Shaping a minibinder against a lasso peptide biosynthesis B2 protein

The starting design is a helical minibinder of 65 residues, lying with its second and third helices against a lasso peptide biosynthesis B2 protein from Halomonadaceae.

Target: MELTMLKTLRRFVRLPWHRKALLLESSLWLALAWVLVRGLPFRFWSRWLGHQAAGEVELDAVDRDSRALEICWSIRALNSRMGEPFTCLMLAMAAQWMMHRRRISSCLVLGTLTEQDAQRRPTFKAHAWVRDAGGVILGHQDEPYVALSSFVRCYPVRERAA

Starting binder: MTFEEALRRLEEAYDAGDAAAVAFYAWQMQELIPDGVSEEDLRRAHEIIELFTEAIQEYVRRRRR

Co-folded model of the target and the binder:
Amino acid sequence: MELTMLKTLRRFVRLPWHRKALLLESSLWLALAWVLVRGLPFRFWSRWLGHQAAGEVELDAVDRDSRALEICWSIRALNSRMGEPFTCLMLAMAAQWMMHRRRISSCLVLGTLTEQDAQRRPTFKAHAWVRDAGGVILGHQDEPYVALSSFVRCYPVRERAA
Amino acid sequence: MTFEEALRRLEEAYDAGDAAAVAFYAWQMQELIPDGVSEEDLRRAHEIIELFTEAIQEYVRRRRR
């Protein structure tokens, strides 16, 4: 018991400065996402998410930026520690904005799933997730959601990897 | 926002062909389904979402070909 707690404390103290900064940054973006989603009309803030496209759009298959992994880690870690107060959409919005600030290409996807059970109440589900150069990086689901719309932010990579 | 209001917004988004708005209001209604939602409104929402989803699927299939 004491040994495990001591290891946890040492691990927290040894966190690199940039990870501590990521946790702070993600808290601010998640707070902003909360306010926008709960407090403002969708059409007012939706254009801030990126260029809108129908369905799911492929990003060029370039090596995944390791900073995208760190961003998504910080968002999930913060949400988990706070008892999961943020929705999938809010998490995706924060991730997209943090990647945008770092000029990392990303795609926020909104999708739906409907079940056709004529004998039961009609059901539908909706989900939001984020793709980067390596595929889905946040919000993976096993169910066959259909992507309805994407918000794309693409940046030229200084690397000559096209 | 009430479920009925979100449904109206969904209908407007469907008529406008605005995929992002359709997806957002589908998400919002998913979170707003309380005990008091009428079967008629729920069925209407499901119909709109299903029709739009099928349209997007067909669009994507055609784009790949």
């Amino acid at each position: 018991m004491e040994l495990t707690m001591l290891k946890t404390l040492r691990r927290f103290v040894r966190l690199p400065w940039h990870r501590k900064a990521l946790l702070l940054e993600s808290s601010l973006w998640l707070a902003l996402a909360w306010v926008l989603v709960r407090g403002l009309p969708f059409r007012f803030w939706s254009r801030w998410l990126g260029h809108q496209a129908a369905g799911e759009v492929e990003l060029d298959a370039v090596d995944r930026d390791s900073r995208a992994l760190e961003i998504c880690w910080s968002i999930r870690a913060l949400n988990s520690r706070m008892g999961e107060p943020f929705t999938c959409l809010m998490l995706a919005m924060a991730a997209q904005w943090m990647m945008h600030r770092r000029r990392i290409s990303s795609c926020l996807v909104l999708g739906t799933l409907t079940e056709q059970d004529a004998q039961r109440r009609p059901t539908f589900k909706a989900h939001a997730w984020v793709r980067d150069a390596g595929g889905v990086i946040l919000g993976h689901q096993d169910e066959p959601y259909v992507a309805l719309s994407s918000f794309v932010r693409c940046y030229p990579v200084r690397e000559r990897a096209a | 926002m009430t479920f009925e209001e979100a449904l109206r917004r969904l209908e407007e988004a469907y008529d406008a062909g605005d995929a992002a708005a359709v997806a957002f209001y589908a998400w919002q209604m998913q979170e707003l389904i309380p005990d008091g939602v009428s079967e008629e409104d729920l069925r209407r929402a499901h119909e709109i979402i299903e029709l739009f989803t099928e349209a997007i699927q067909e669009y994507v299939r055609r784009r790949r070909r």

In helix 2, the binder's F24 meets target F42, W45 and L89, while its A23 rests against target L110 and L148. The binder's M29, I33, L42, A45, H46 and I49 surround target F124, and helix 3 continues across target V146 and L148. All structures and outcomes here are computed, not measured, and real binding may differ. Mutations are always in the binder, and each variant is compared with the parent, the best design so far.

Problem: How would E31→G change the interaction with the target?

Solution: The prediction is little change. Glycine removes a salt bridge from helix 2 to target R38, which suggests that this pairing contributes little. The parent stays.

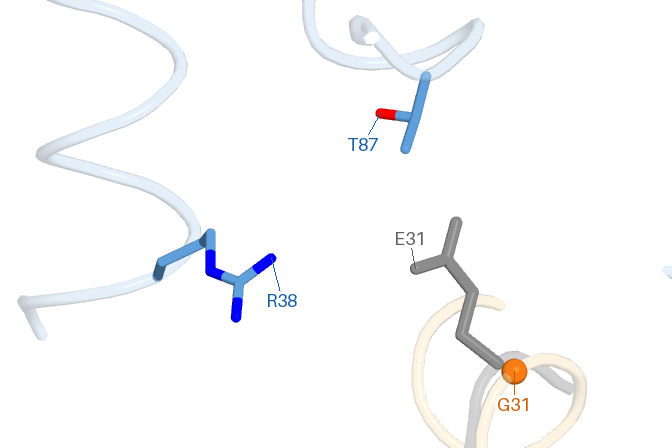
E31→G near target R38 and T87, with the old side chain gray, the new one orange and target residues blue. Here and below, any dashes link polar atoms that lie close in one sampled model; the discussion ignores those that don't recur across predictions.

Problem: Imagine the parent with A26→Y, Q30→E and L42→F. How would its affinity compare?

Solution: Predicted affinity is far lower. Tyrosine presses on target T112 and F124, which alanine only brushed, glutamate keeps the hydrogen bond to the target's A126 backbone, and phenylalanine adds target R121 and P122. The binder's W27 also shifts, so crowding is plausible, but no single mutation can be blamed. The parent stays.

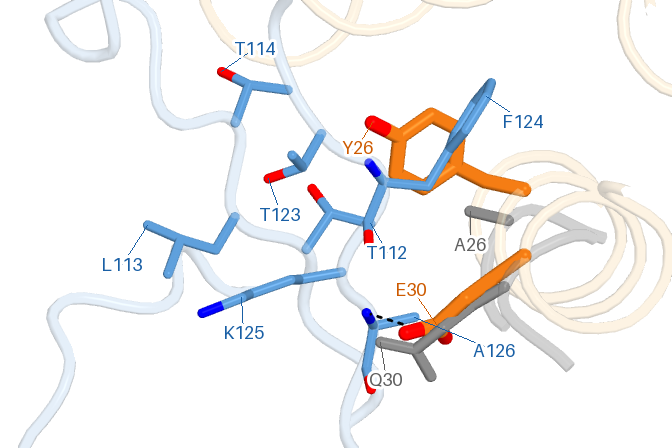
A26→Y and Q30→E beside target T112, F124, K125 and A126.

Problem: Does the W27→L variant lose affinity?

Solution: No, it is predicted to gain affinity. Leucine in helix 2 keeps target L89 and A126, gives up V37 and T87, and adds H127. A smaller hydrophobic side chain may fit here more comfortably than tryptophan's broad ring. This variant becomes the parent.

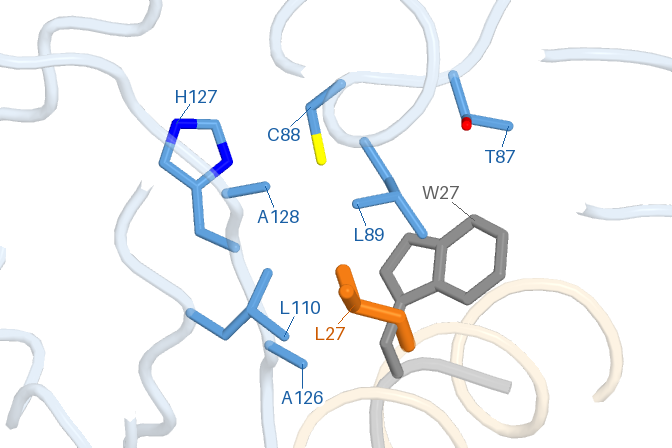
W27→L among target T87, L89, A126 and H127.

Problem: How would E39→D, E50→R and T53→A, all in helix 3, change the interaction?

Solution: They are expected to strengthen it. Aspartate forms a salt bridge with target R121, where the parent's glutamate had no lasting contact, and arginine still touches target T114. Alanine keeps target V146 but loses L148 and a hydrogen bond to T112. The bridge may help, though the effects cannot be separated. All three mutations are carried forward.

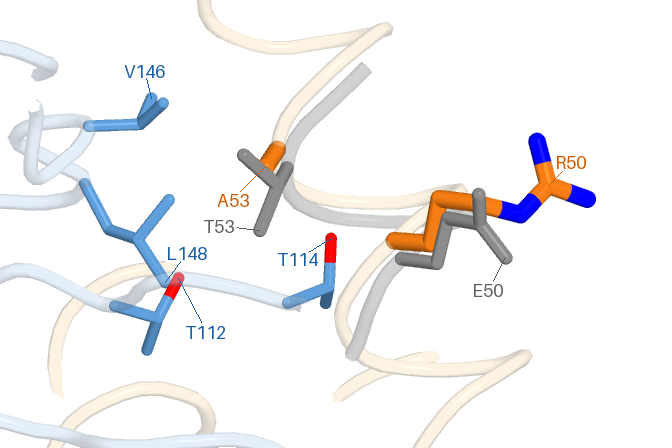
T53→A and E50→R facing target T112, T114, V146 and L148.

Problem: Suppose only I56→V is made. How would affinity compare?

Solution: Computed affinity is comparable. Both branched side chains lie against target L148, so the extra carbon appears dispensable. The parent stays.

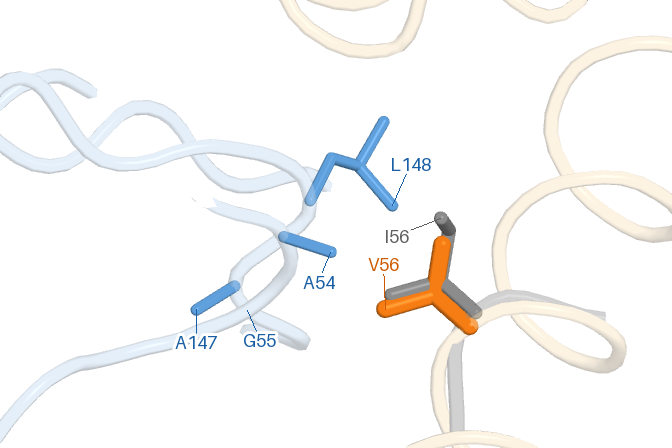
I56→V near target A54 and L148.

Problem: Does a variant with A23→W, R43→F and H46→I lose affinity?

Solution: Yes, a loss is predicted. Tryptophan makes hydrogen bonds to the target backbone at G111 and H127 and reaches target L89, which the binder's F24 and L27 both lose. It may be displacing useful neighbours. In helix 3, phenylalanine keeps target P122 and isoleucine adds target F124. None is kept.

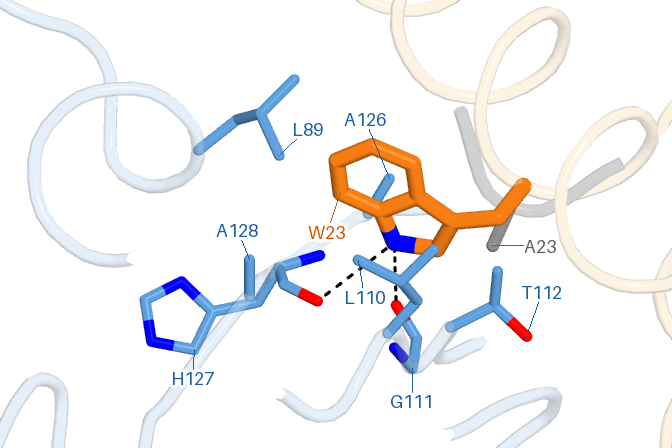
A23→W among target L89, L110, G111 and H127.

Problem: What would F24→L, M29→Y and D39→L do to the interaction?

Solution: They are predicted to weaken it greatly. Position 24 trades target W45 for L110, tyrosine stays on target F124, and position 39 loses its salt bridge to target R121. Lost aromatic packing and lost charge pairing could both matter. The parent stays.

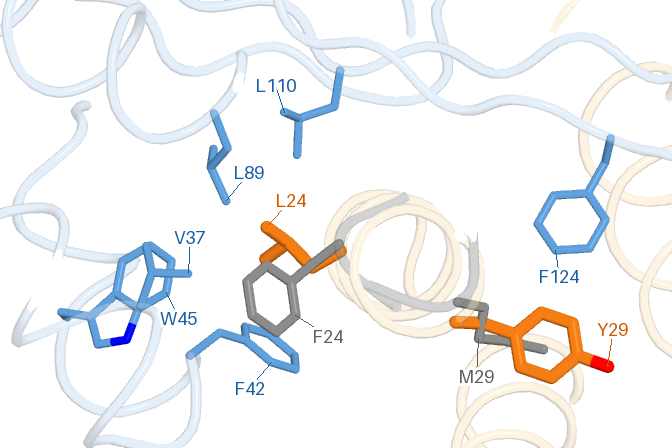
F24→L and M29→Y with target F42, W45, L89 and F124.

Problem: Picture the parent with F52→V, I56→V and R63→F. How would its affinity compare?

Solution: Modelled affinity is roughly unchanged. Both valines still reach target L148, while phenylalanine drops the hydrogen bond to the target's A54 backbone. This end of helix 3 seems tolerant, but the parent stays.

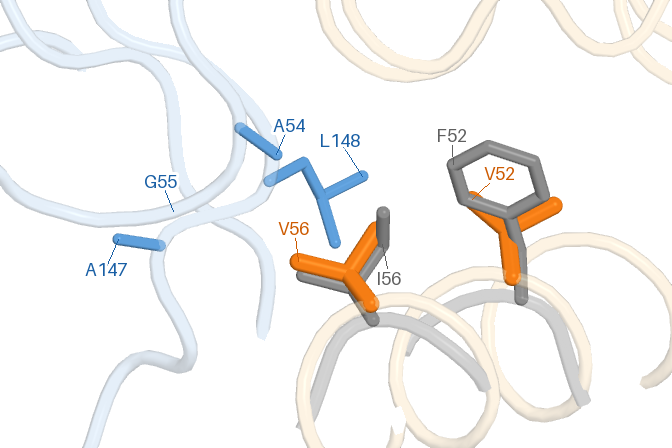
I56→V and F52→V near target A54 and L148.

Problem: Do Q28→N, R43→E and I49→V cost affinity?

Solution: Yes, predicted affinity falls. Asparagine loses faint contact with target V37 and R38, glutamate loosens from target P122, and valine keeps target T112, T114 and F124. Looser packing is possible, but these small changes explain little. None is kept.

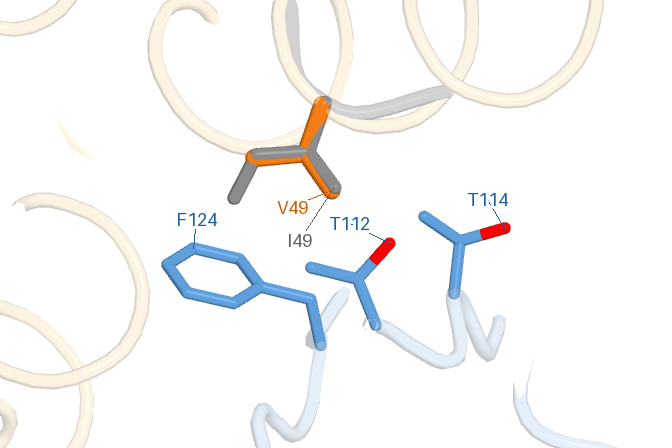
I49→V against target T112, T114 and F124.

Problem: How would E47→D change the interaction?

Solution: No real change is expected. Neither acidic side chain at this helix 3 position holds a contact with the target. The parent stays.

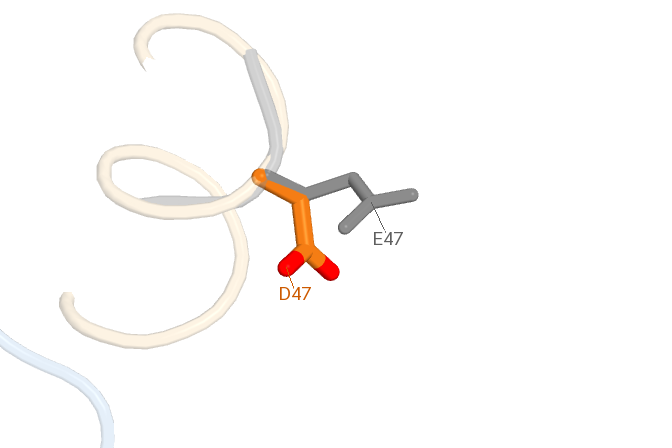
E47→D, with no target residue close enough to draw.

Problem: Imagine a binder differing from the parent only by A23→E. How would its affinity compare?

Solution: Predicted affinity is far lower. Glutamate keeps target L110, loses L148 and gains backbone hydrogen bonds to target G111 and H127. Burying a larger, charged group in this snug hydrophobic spot probably costs more than those bonds repay. Alanine stays.

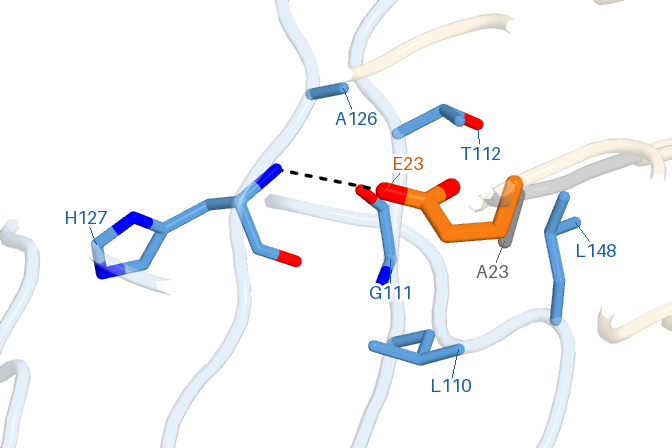
A23→E among target L110, G111, H127 and L148.

Problem: Does a variant with E31→D, A53→V and I56→T lose affinity?

Solution: Yes, computed affinity drops. Aspartate loses the bridge to target R38, valine adds target L148, and threonine stays on that same leucine. Losing the bridge was harmless earlier, so suspicion falls on bulk at position 53 or polarity at 56. The parent stays.

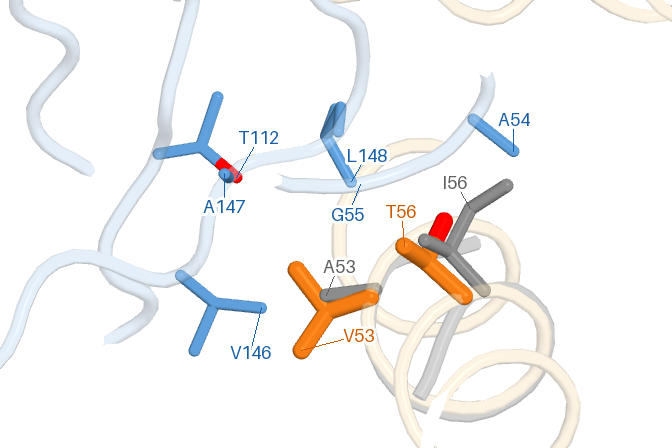
I56→T and A53→V near target T112, V146 and L148.

Problem: How would L42→D affect the interaction?

Solution: It is predicted to weaken it. Leucine in helix 3 touches target R121 and F124, whereas aspartate forms a salt bridge with the arginine and leaves the ring. The charge pair apparently cannot replace hydrophobic cover there. Leucine stays.

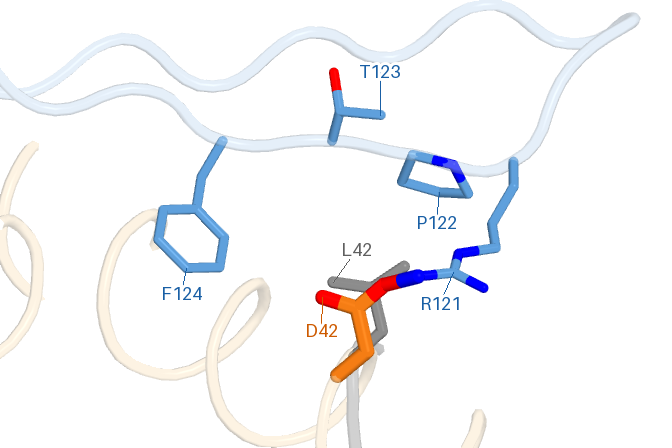
L42→D beside target R121 and F124.

Problem: Suppose the parent carries A21→F, A23→L and R50→K. How would its affinity compare?

Solution: Lower affinity is expected. Phenylalanine adds target R43, leucine adds target G111, and lysine keeps target T114. Meanwhile the binder's F52 leaves target L148. Bulk at position 23 may again be disturbing neighbours, though this variant does not isolate it. None is kept.

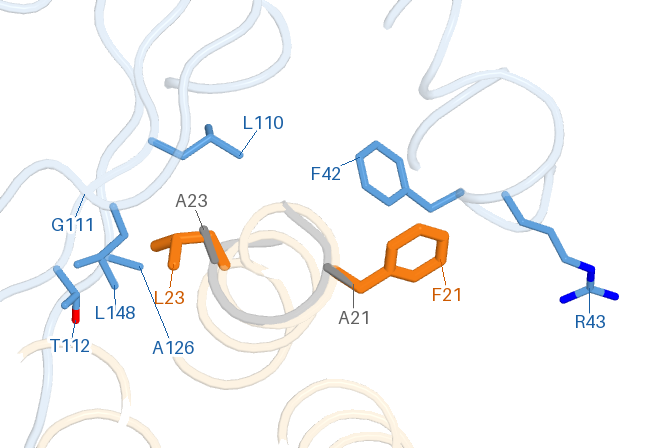
A23→L and A21→F with target F42, R43, L110 and L148.

Problem: Do A20→Y, M29→F and V37→L cost affinity?

Solution: Yes, the predicted loss is large. Tyrosine adds target S149 and a hydrogen bond to the target's A53 backbone, phenylalanine keeps target F124, and the loop leucine loses a glancing contact with target R121. The binder's A21 and F52 lose their contacts, perhaps because added bulk changes how it sits. The parent stays.

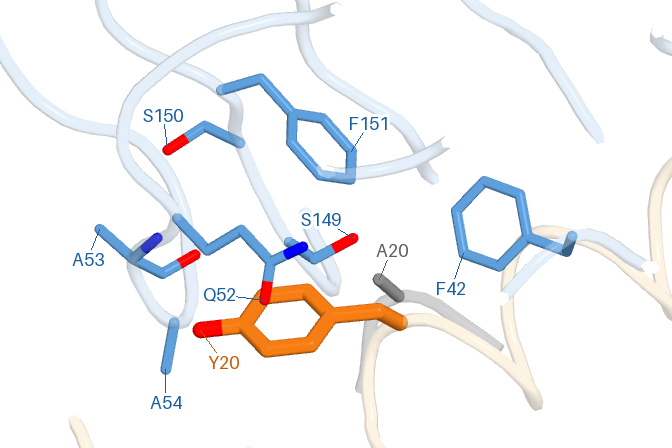
A20→Y among target F42, Q52, A53 and F151.

Problem: How would Q57→V change the interaction?

Solution: The modelled strength is about the same. Glutamine rests on target V146 and valine only grazes it, suggesting a minor contact. The parent stays.

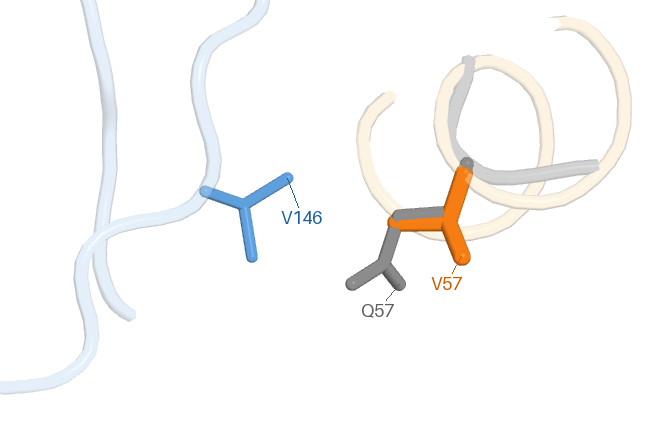
Q57→V beside target V146.

Problem: Imagine A21→R alone. How would affinity compare?

Solution: Predicted affinity is comparable. Arginine touches target F42 just as alanine does, so this helix 2 position seems to have room for a long, flexible side chain. The parent stays.

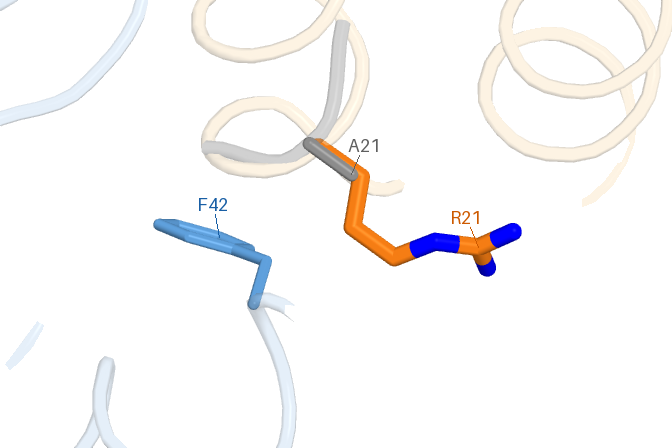
A21→R beside target F42.

Problem: Does a variant with L27→D, V37→A and A53→L lose affinity?

Solution: Yes, a loss is computed. Aspartate keeps target A126 but leaves L89 and H127. The loop alanine still only skims target R121, and leucine adds target T112 and L148. Charge at hydrophobic position 27 is a likely cause, though bulk at 53 may contribute. None is kept.

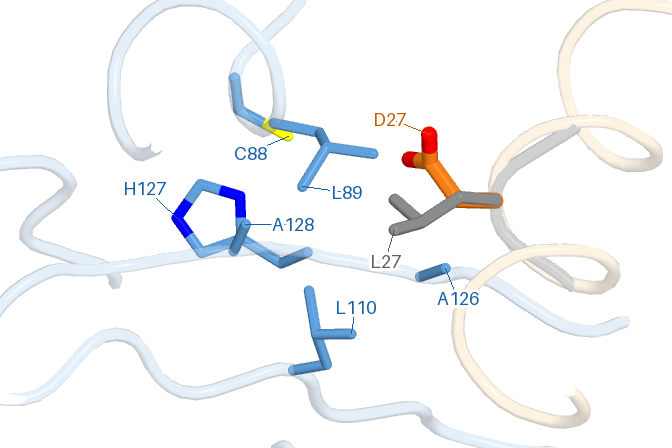
L27→D near target L89, A126 and H127.

Problem: How would A20→E, A21→L and E31→G change the interaction?

Solution: They are expected to weaken it. Glutamate forms a salt bridge with target R43, which leucine also touches, and glycine drops the bridge to target R38. Since E31→G alone was neutral and position 21 accepted arginine, the likeliest cause is glutamate crowding target F42 and F151. The parent stays.

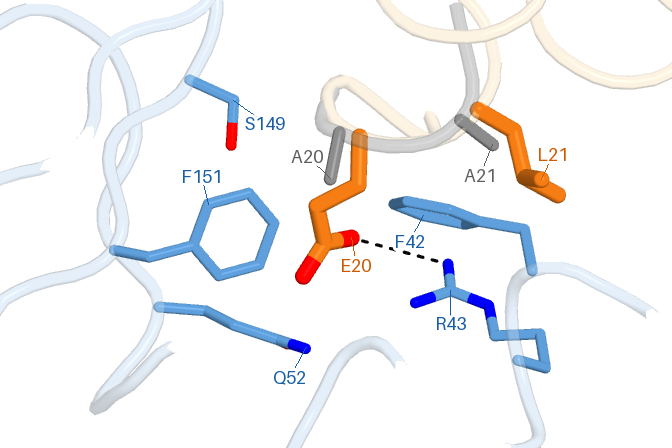
A20→E and A21→L near target F42, R43 and F151.

The best design overall carries W27→L, E39→D, E50→R and T53→A. It is predicted to bind better than the starting design, and its interface is modelled with confidence.

Final binder: MTFEEALRRLEEAYDAGDAAAVAFYALQMQELIPDGVSDEDLRRAHEIIRLFAEAIQEYVRRRRR

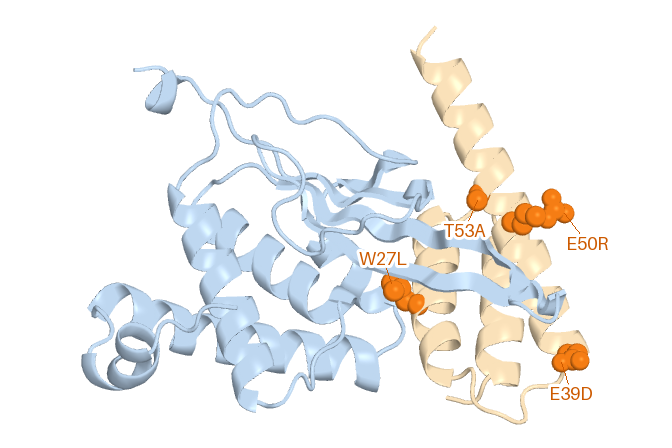
The final complex, with the target pale blue, the binder pale orange and the side chains that differ from the start as orange spheres.

In binder helix 2, the predictions favor alanine at 20 and 23, phenylalanine at 24 against target F42, W45 and L89, and leucine at 27. The evidence is most direct for 23 and 27, since 20 and 24 change only alongside other positions. In helix 3, they favor hydrophobic cover for target F124, especially from the binder's L42 and possibly its I49, along with D39, R50 and A53 as a set.

Binder positions 21, 31, 47, 52, 56, 57 and 63 each tolerate at least one substitution. The changes to avoid appear to be bulk or charge at 20 and 23, and acidic side chains at 27 and 42. On this target, a new hydrogen bond or salt bridge does not seem to make up for a poorer hydrophobic fit.